The target is an anti-sigma factor antagonist from Steroidobacteraceae.

Target sequence: MEPKDYTMDLDQKLSMGELRVDGEMTIYRANEVAQTLFASVRAHAGDVKLDLSEVSEFDTAGLQLVLMARRIVEANGHRLDLVRPSQCVAEVLDLCNVALTTDPTQAAA

The starting design was an 81-residue minibinder: MKRERIERLLKLLESFLENSEYLAKIIKKEGEPELPEEFADILFSLVPRLIKRIKFDSKEVKKIFKKIFDFFEKVFEILFS

A model of the two together, with the target as the first chain:
Amino acid sequence: MEPKDYTMDLDQKLSMGELRVDGEMTIYRANEVAQTLFASVRAHAGDVKLDLSEVSEFDTAGLQLVLMARRIVEANGHRLDLVRPSQCVAEVLDLCNVALTTDPTQAAA
Amino acid sequence: MKRERIERLLKLLESFLENSEYLAKIIKKEGEPELPEEFADILFSLVPRLIKRIKFDSKEVKKIFKKIFDFFEKVFEILFS
């Protein structure tokens, strides 16, 4: 009987293994995004789904931040999957041949 | 692969290399000395993927190898300075 909230805040999504970054993931916001993103994935002790649907700008700094977050999660023995990439994110991922999910065989090695 | 896509890949690689130096400095400033090692590991995993993408077109390959050599010099300078 709870009213439908239009928002699911970051803490609630992180407890469910979901994390979202909004806005620019660029060199101009790299420090701010890194602090928030790395702290969030370090606090979560499980698999992470990183939602990139609200990313409005994405450059190679954004890509590097995503890959660093993936390694933090992988260091804990889990996977970071990229979900719902926005158009600008998808273009960069495709050009750089970066997979949305980590191959399970690679994780076992 | 289209010429425009190759040029975009070269620009992305160049931007990646320039941003890598800046990001390494930012992360080092935040008091996370072990992150520069992980940063280098990420760079080493990404560069081969970019090379495979280009398929070794001879002229573009020479440009890429020069940028990769400059990149490795900068990464080693950041890591071992």
């Amino acid at each position: 009987m709870e009213p439908k909230d239009y928002t699911m805040d970051l803490d609630q999504k992180l407890s469910m293994g979901e994390l979202r970054v909004d806005g620019e993931m660029t060199i101009y916001r790299a420090n701010e995004v890194a602090q928030t993103l790395f702290a969030s994935v370090r606090a979560h002790a499980g698999d992470v789904k990183l939602d990139l649907s609200e990313v409005s700008e994405f450059d190679t700094a954004g890509l590097q931040l995503v890959l660093m977050a993936r390694r933090i999660v992988e260091a804990n023995g889990h996977r970071l999957d990229l979900v719902r990439p926005s158009q600008c994110v998808a273009e960069v991922l495709d050009l750089c041949n970066v997979a949305l999910t980590t191959d399970p065989t690679q994780a076992a090695a | 692969m289209k010429r425009e896509r190759i040029e975009r890949l070269l620009k992305l690689l160049e931007s990646f290399l320039e941003n890598s130096e800046y990001l390494a400095k930012i992360i080092k400033k935040e008091g996370e000395p072990e992150l520069p090692e992980e940063f280098a590991d990420i760079l080493f995993s990404l560069v081969p993927r970019l090379i495979k993408r280009i398929k070794f077109d001879s002229k573009e390959v020479k440009k890429i190898f020069k940028k990769i050599f400059d990149f490795f010099e900068k990464v080693f300078e950041i890591l071992f300075s």

The site on the target is mostly helical. It combines hydrophobic residues, including Ile27, Phe38, Leu67, Met68 and Leu95, with the basic Arg42 and Arg71 and the acidic Asp59, Glu91 and Asp94. All structures and binding effects described here, however plausible, were computed rather than measured.

## Mutant 1

The substitutions p.Ile26Ser/p.Arg49Ser in the binder were expected to leave affinity about the same, so the starting design was kept. They put small polar side chains in place of a hydrophobe on helix 1 and a positive charge on helix 2. Neither design could be placed reliably on the target, leaving no contacts to compare.

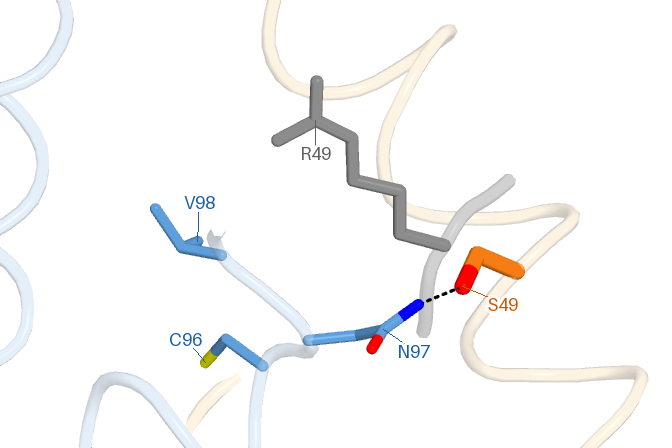
Binder p.Arg49Ser, with the old side chain gray, the new one orange, and target Cys96, Asn97 and Val98 blue. These views use one predicted model apiece and draw its polar contacts as dashes; some don't hold up in repeat predictions, and the text doesn't count them.

## Mutant 2

The binder carrying p.Leu12Gln/p.Phe16Ser underperformed the starting design in predicted binding. Two hydrophobic residues on helix 1 became polar, which may have removed surface needed for folding or binding. Both poses were uncertain, and neither substitution could be blamed alone.

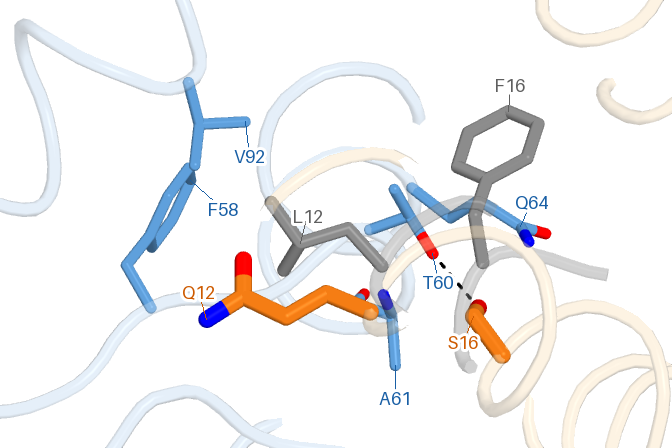
Binder p.Leu12Gln/p.Phe16Ser with target Phe58, Thr60, Ala61, Gln64 and Val92, the old binder laid onto the new pose.

## Mutant 3

Against the target, the p.Arg8Tyr/p.Arg49Gln variant was predicted to perform on par with the starting design. It did adopt a defined pose, with binder Tyr8 resting against target Leu95 and binder Gln49 hydrogen-bonding to that leucine's backbone. These contacts brought no clear advantage, and the pair was not carried forward.

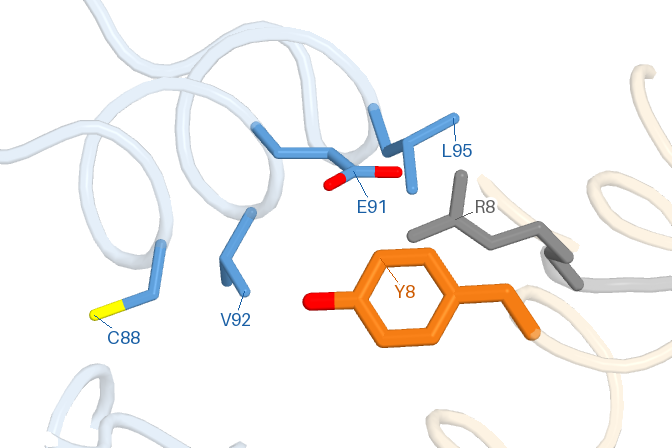
Binder p.Arg8Tyr with target Cys88, Glu91, Val92 and Leu95.

## Mutant 4

Introducing p.Leu23Pro/p.Ile42Gln was expected to lower affinity relative to the starting design. No dependable pose was available to explain this. Proline may have distorted binder helix 1, and glutamine made helix 2 less hydrophobic, so either could have contributed.

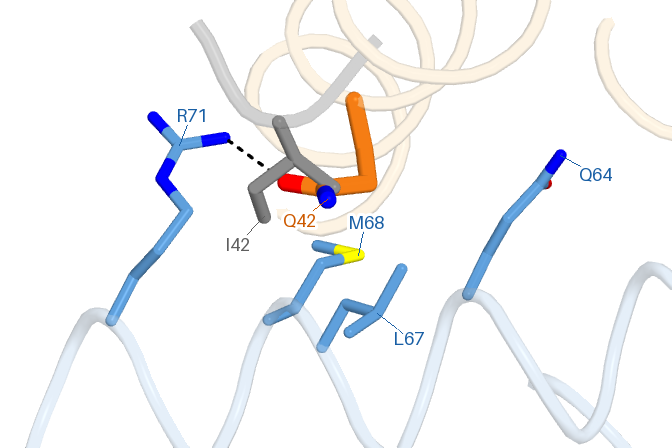
Binder p.Ile42Gln with target Gln64, Leu67, Met68 and Arg71.

## Mutant 5

With p.Arg8Lys/p.Arg53Leu, the binder roughly matched the starting design in computed binding, and the pair was set aside. Binder position 8 kept its positive charge while position 53 became hydrophobic. Placement on the target remained unresolved.

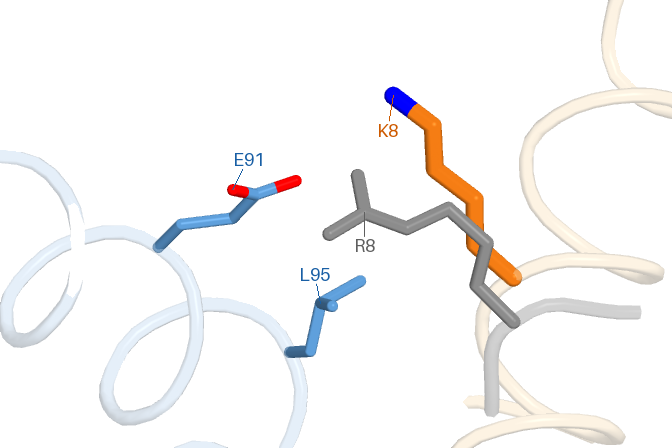
Binder p.Arg8Lys with target Glu91 and Leu95.

## Mutant 6

The p.Arg49Lys variant was predicted to bind about as well as the starting design, which remained the best design so far. Again the pose was uncertain. Serine, glutamine and lysine had now each replaced binder Arg49 in mutants with little net change, suggesting a tolerant position in this background.

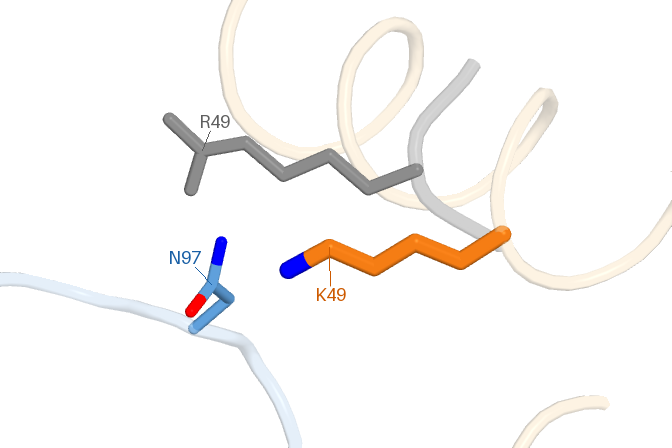
Binder p.Arg49Lys with target Asn97, the old binder superimposed on the new pose.

## Mutant 7

The pair p.Phe16Val/p.Arg49Lys was expected to weaken binding compared with the starting design. Since p.Arg49Lys alone had made little difference, the loss pointed to p.Phe16Val. No reliable contacts were available, but both mutants that removed binder Phe16 had fared worse, consistent with a need for its bulk or aromatic ring.

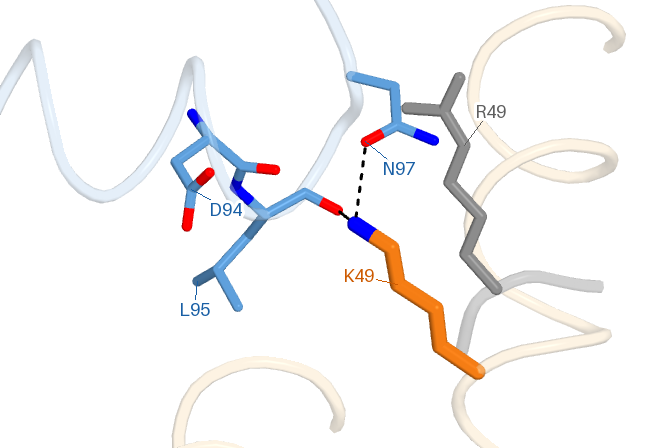
Binder p.Arg49Lys with target Asp94, Leu95 and Asn97, the old binder superimposed on the new pose.

## Mutant 8

The binder carrying p.Glu32Asp/p.Glu37Lys far outperformed the starting design in predicted binding and became the best design so far. An uncertain pose gave way to a defined one, in which Asp32 in the binder's loop formed a salt bridge with target Arg42. Binder Lys37, on helix 2, made no lasting contact with the target.

The shorter acid may have positioned its charge more favorably, while the charge reversal at position 37 may have altered electrostatics within the binder. Neither was tested alone, so the credit belongs to the pair.

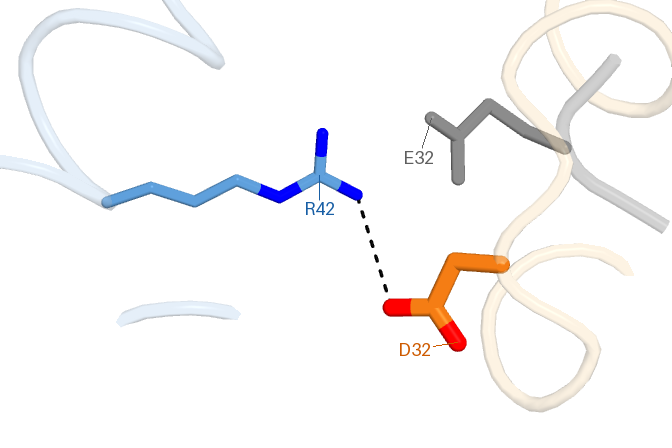
Binder p.Glu32Asp with target Arg42.

## Mutant 9

Against the target, the p.Ser15Gln/p.Asp41Gln variant was computed to be on par with the best design so far, and was not kept. Binder Ser15 had packed against and hydrogen-bonded to target Thr60, which Gln15 only grazed. Binder Asp41 had formed a salt bridge with target Arg71, whereas neutral Gln41 simply lay against it.

Elsewhere, binder Asn19 gained contact with target Ala61, binder Arg5 lost its packing against target Leu95, and binder Arg53 lost a hydrogen bond to the backbone of target Asp94. The lost interactions were apparently dispensable or offset.

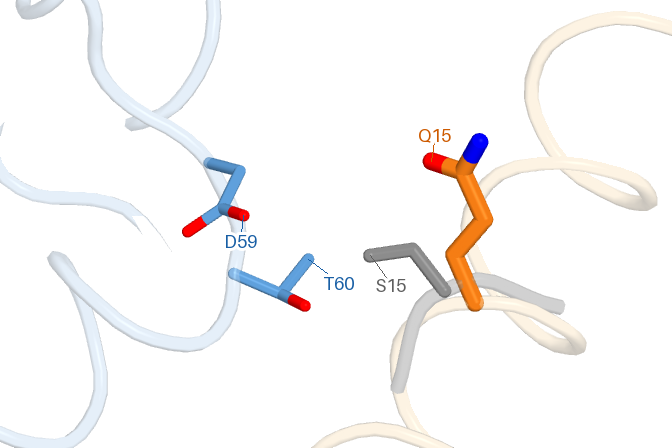
Binder p.Ser15Gln with target Asp59 and Thr60.

## Mutant 10

The substitutions p.Tyr22Lys/p.Arg53Lys were expected to raise affinity over the best design so far, and both were carried forward. Binder Lys22 lay against target Ile27 as tyrosine had, presumably through its hydrocarbon stem. Binder Arg53 had hydrogen-bonded to the backbone of target Asp94 and Leu95; Lys53 kept the Leu95 bond and exchanged the other for one to target Asn97.

Binder Arg8 also gained packing against target Leu95. A better fit around that leucine was plausible, although the two substitutions' effects could not be separated.

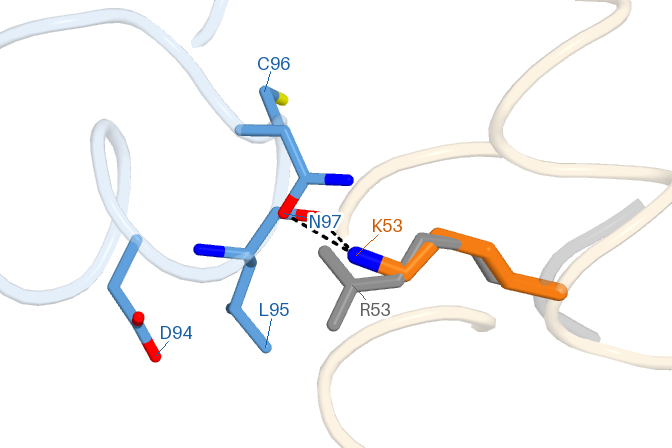
Binder p.Arg53Lys with target Asp94, Leu95, Cys96 and Asn97.

## Mutant 11

With p.Asn19Lys, the binder surpassed the best design so far in modelled binding and replaced it. On helix 1, Asn19 had hydrogen-bonded to target Asp59 and Thr60. Lysine instead formed a salt bridge with Asp59 while preserving the packing against target Ile27. Pairing opposite charges appeared to outweigh the lost hydrogen bonds, which included one from the backbone of binder Ser15 to target Thr60.

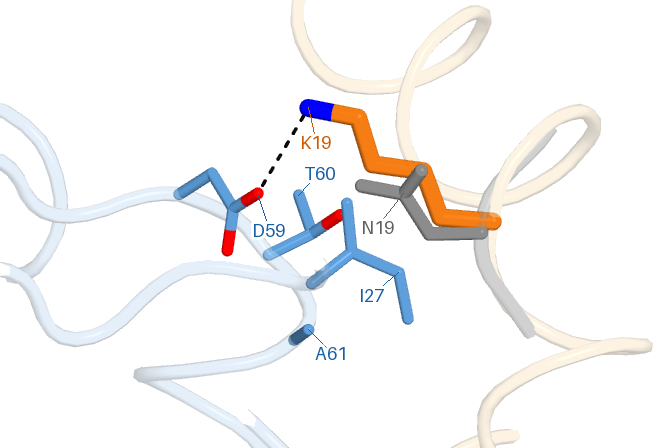
Binder p.Asn19Lys with target Ile27, Asp59, Thr60 and Ala61.

## Mutant 12

The p.Lys19Gln variant was predicted to bind less well than the best design so far. Glutamine still touched target Ile27, but traded the salt bridge for hydrogen bonds to target Asp59 and Thr60, much like asparagine. Binder Leu43 also lost its packing against target Gln64. Both neutral amides had now trailed lysine, suggesting that the positive charge mattered, and Lys19 stayed.

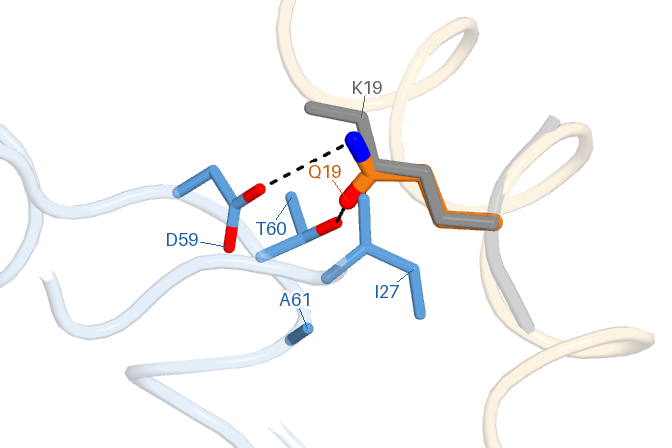
Binder p.Lys19Gln with target Ile27, Asp59, Thr60 and Ala61.

## Mutant 13

The substitution p.Arg5Tyr was expected to leave the affinity of the best design so far essentially intact, and was not adopted. Near the start of helix 1, tyrosine preserved arginine's packing against target Leu95 but gave up the salt bridge to target Asp94. The bridge between binder Glu30 and target Arg42 also disappeared. Not every charge pair, it seemed, carried equal weight.

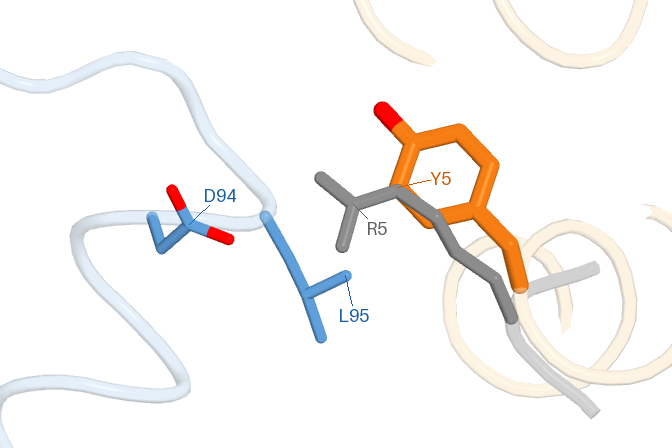
Binder p.Arg5Tyr with target Asp94 and Leu95.

## Mutant 14

The binder bearing p.Ile42Val fell short of the best design so far in predicted binding and was dropped. On helix 2, Ile42 had nestled against target Leu67, Met68 and Arg71. Valine touched these and target Gln64 too, but being one carbon smaller, it may have filled the space less well.

Binder Lys19 and Asp41 gained packing against target Asp59 and Arg71, respectively. However, binder Arg5 lost its contacts with target Asp94 and Leu95, and binder Arg8 its salt bridge with target Glu91, hinting that the binder had shifted.

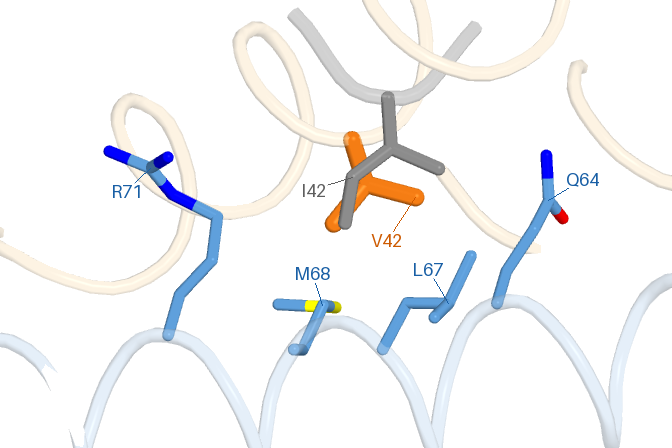
Binder p.Ile42Val with target Gln64, Leu67, Met68 and Arg71.

## Mutant 15

Against the target, the p.Lys19Gln/p.Leu46Ile variant was computed to perform worse than the best design so far. Binder Gln19 stayed against target Ile27 but again lacked the salt bridge, hydrogen-bonding instead to target Asp59, Thr60 and the backbone of Ala61. On helix 2, Leu46 had touched target Leu63 and Leu67, whereas Ile46 met target Cys96. Binder Leu43 again lost its packing against target Gln64.

Because p.Lys19Gln was unfavorable alone, the effect of p.Leu46Ile remained unknown. Neither was kept.

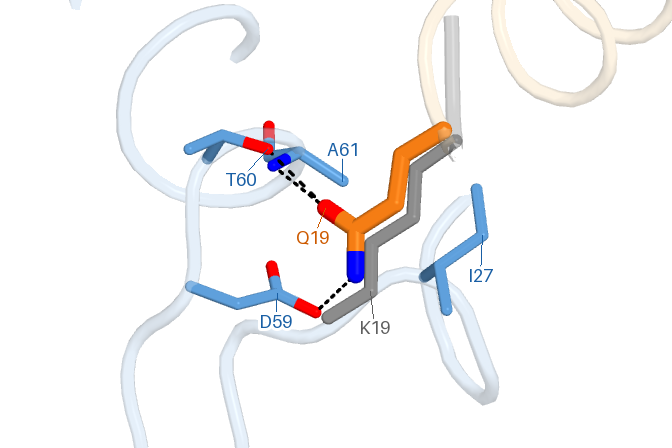
Binder p.Lys19Gln with target Ile27, Asp59, Thr60 and Ala61.

## Mutant 16

Introducing p.Leu23Met/p.Leu43Ile was expected to lower affinity relative to the best design so far. Binder Met23 retained leucine's contacts with target Ala61, Gln64 and Leu65 and also reached target Ile27. Binder Ile43 only brushed target Gln64, against which Leu43 had packed. Binder Glu38 gained contact with target Met68, while binder Arg8 lost its packing against target Leu95. Methionine's flexibility or isoleucine's branching near the backbone could have impaired the fit.

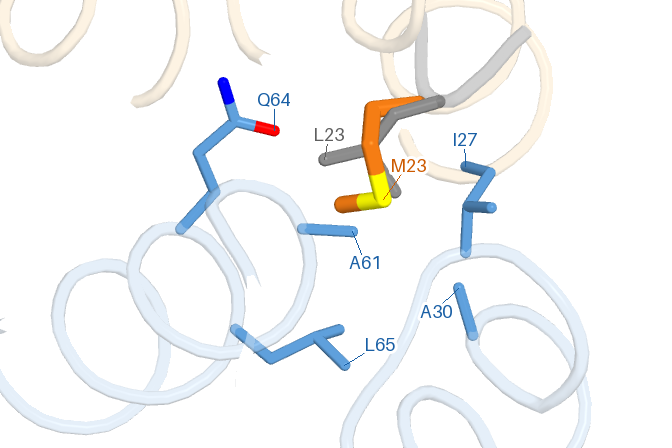
Binder p.Leu23Met with target Ile27, Ala30, Ala61, Gln64 and Leu65.

## The final design and the target's preferences

The best design overall was mutant 11, carrying p.Asn19Lys/p.Tyr22Lys/p.Glu32Asp/p.Glu37Lys/p.Arg53Lys. It was predicted to bind far better than the starting design, with a confidently modelled interface.

Final sequence: MKRERIERLLKLLESFLEKSEKLAKIIKKEGDPELPKEFADILFSLVPRLIKKIKFDSKEVKKIFKKIFDFFEKVFEILFS

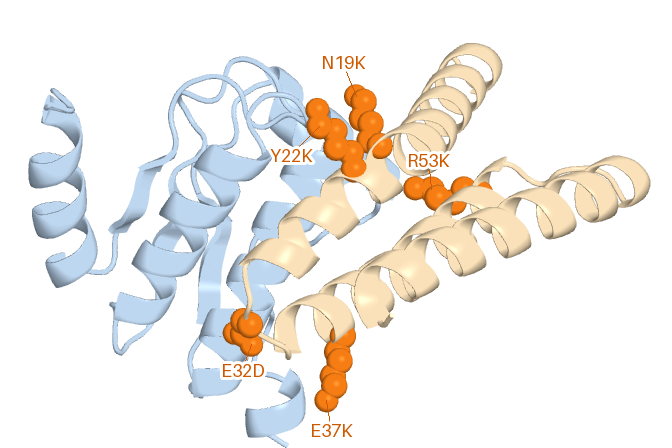
The final complex, with the target pale blue, the binder pale orange and side chains that differ from the start as orange spheres.

The predictions favored a hydrophobic face spanning two binder helices. On helix 1, Leu12 met target Thr60, Leu95 and Cys96, while binder Phe16 and Leu23 flanked target Gln64. On helix 2, Phe39, Ile42, Leu43 and Leu46 covered the target helix from Leu63 to Arg71. Binder Ile27 and Leu35, never varied, lay against target Phe38 and Met68.

Around that face, they favored complementary charges, most clearly lysine at binder position 19 opposite target Asp59. Binder Asp32, facing target Arg42, was favored together with Lys37. Binder Lys53, bonded to target Leu95 and Asn97, was likewise supported only as a pair with Lys22. Binder positions 5, 15 and 41 tolerated the substitutions tried, as did 8 and 49 in the starting background.

The predictions argued against a neutral amide at binder position 19 and against shrinking Phe16 or Ile42. On the weaker evidence of paired substitutions, they also discouraged a polar residue at 12, proline at 23, and methionine at 23 combined with isoleucine at 43. Overall, they favored keeping the bulky hydrophobic residues intact and adjusting the charged residues around them.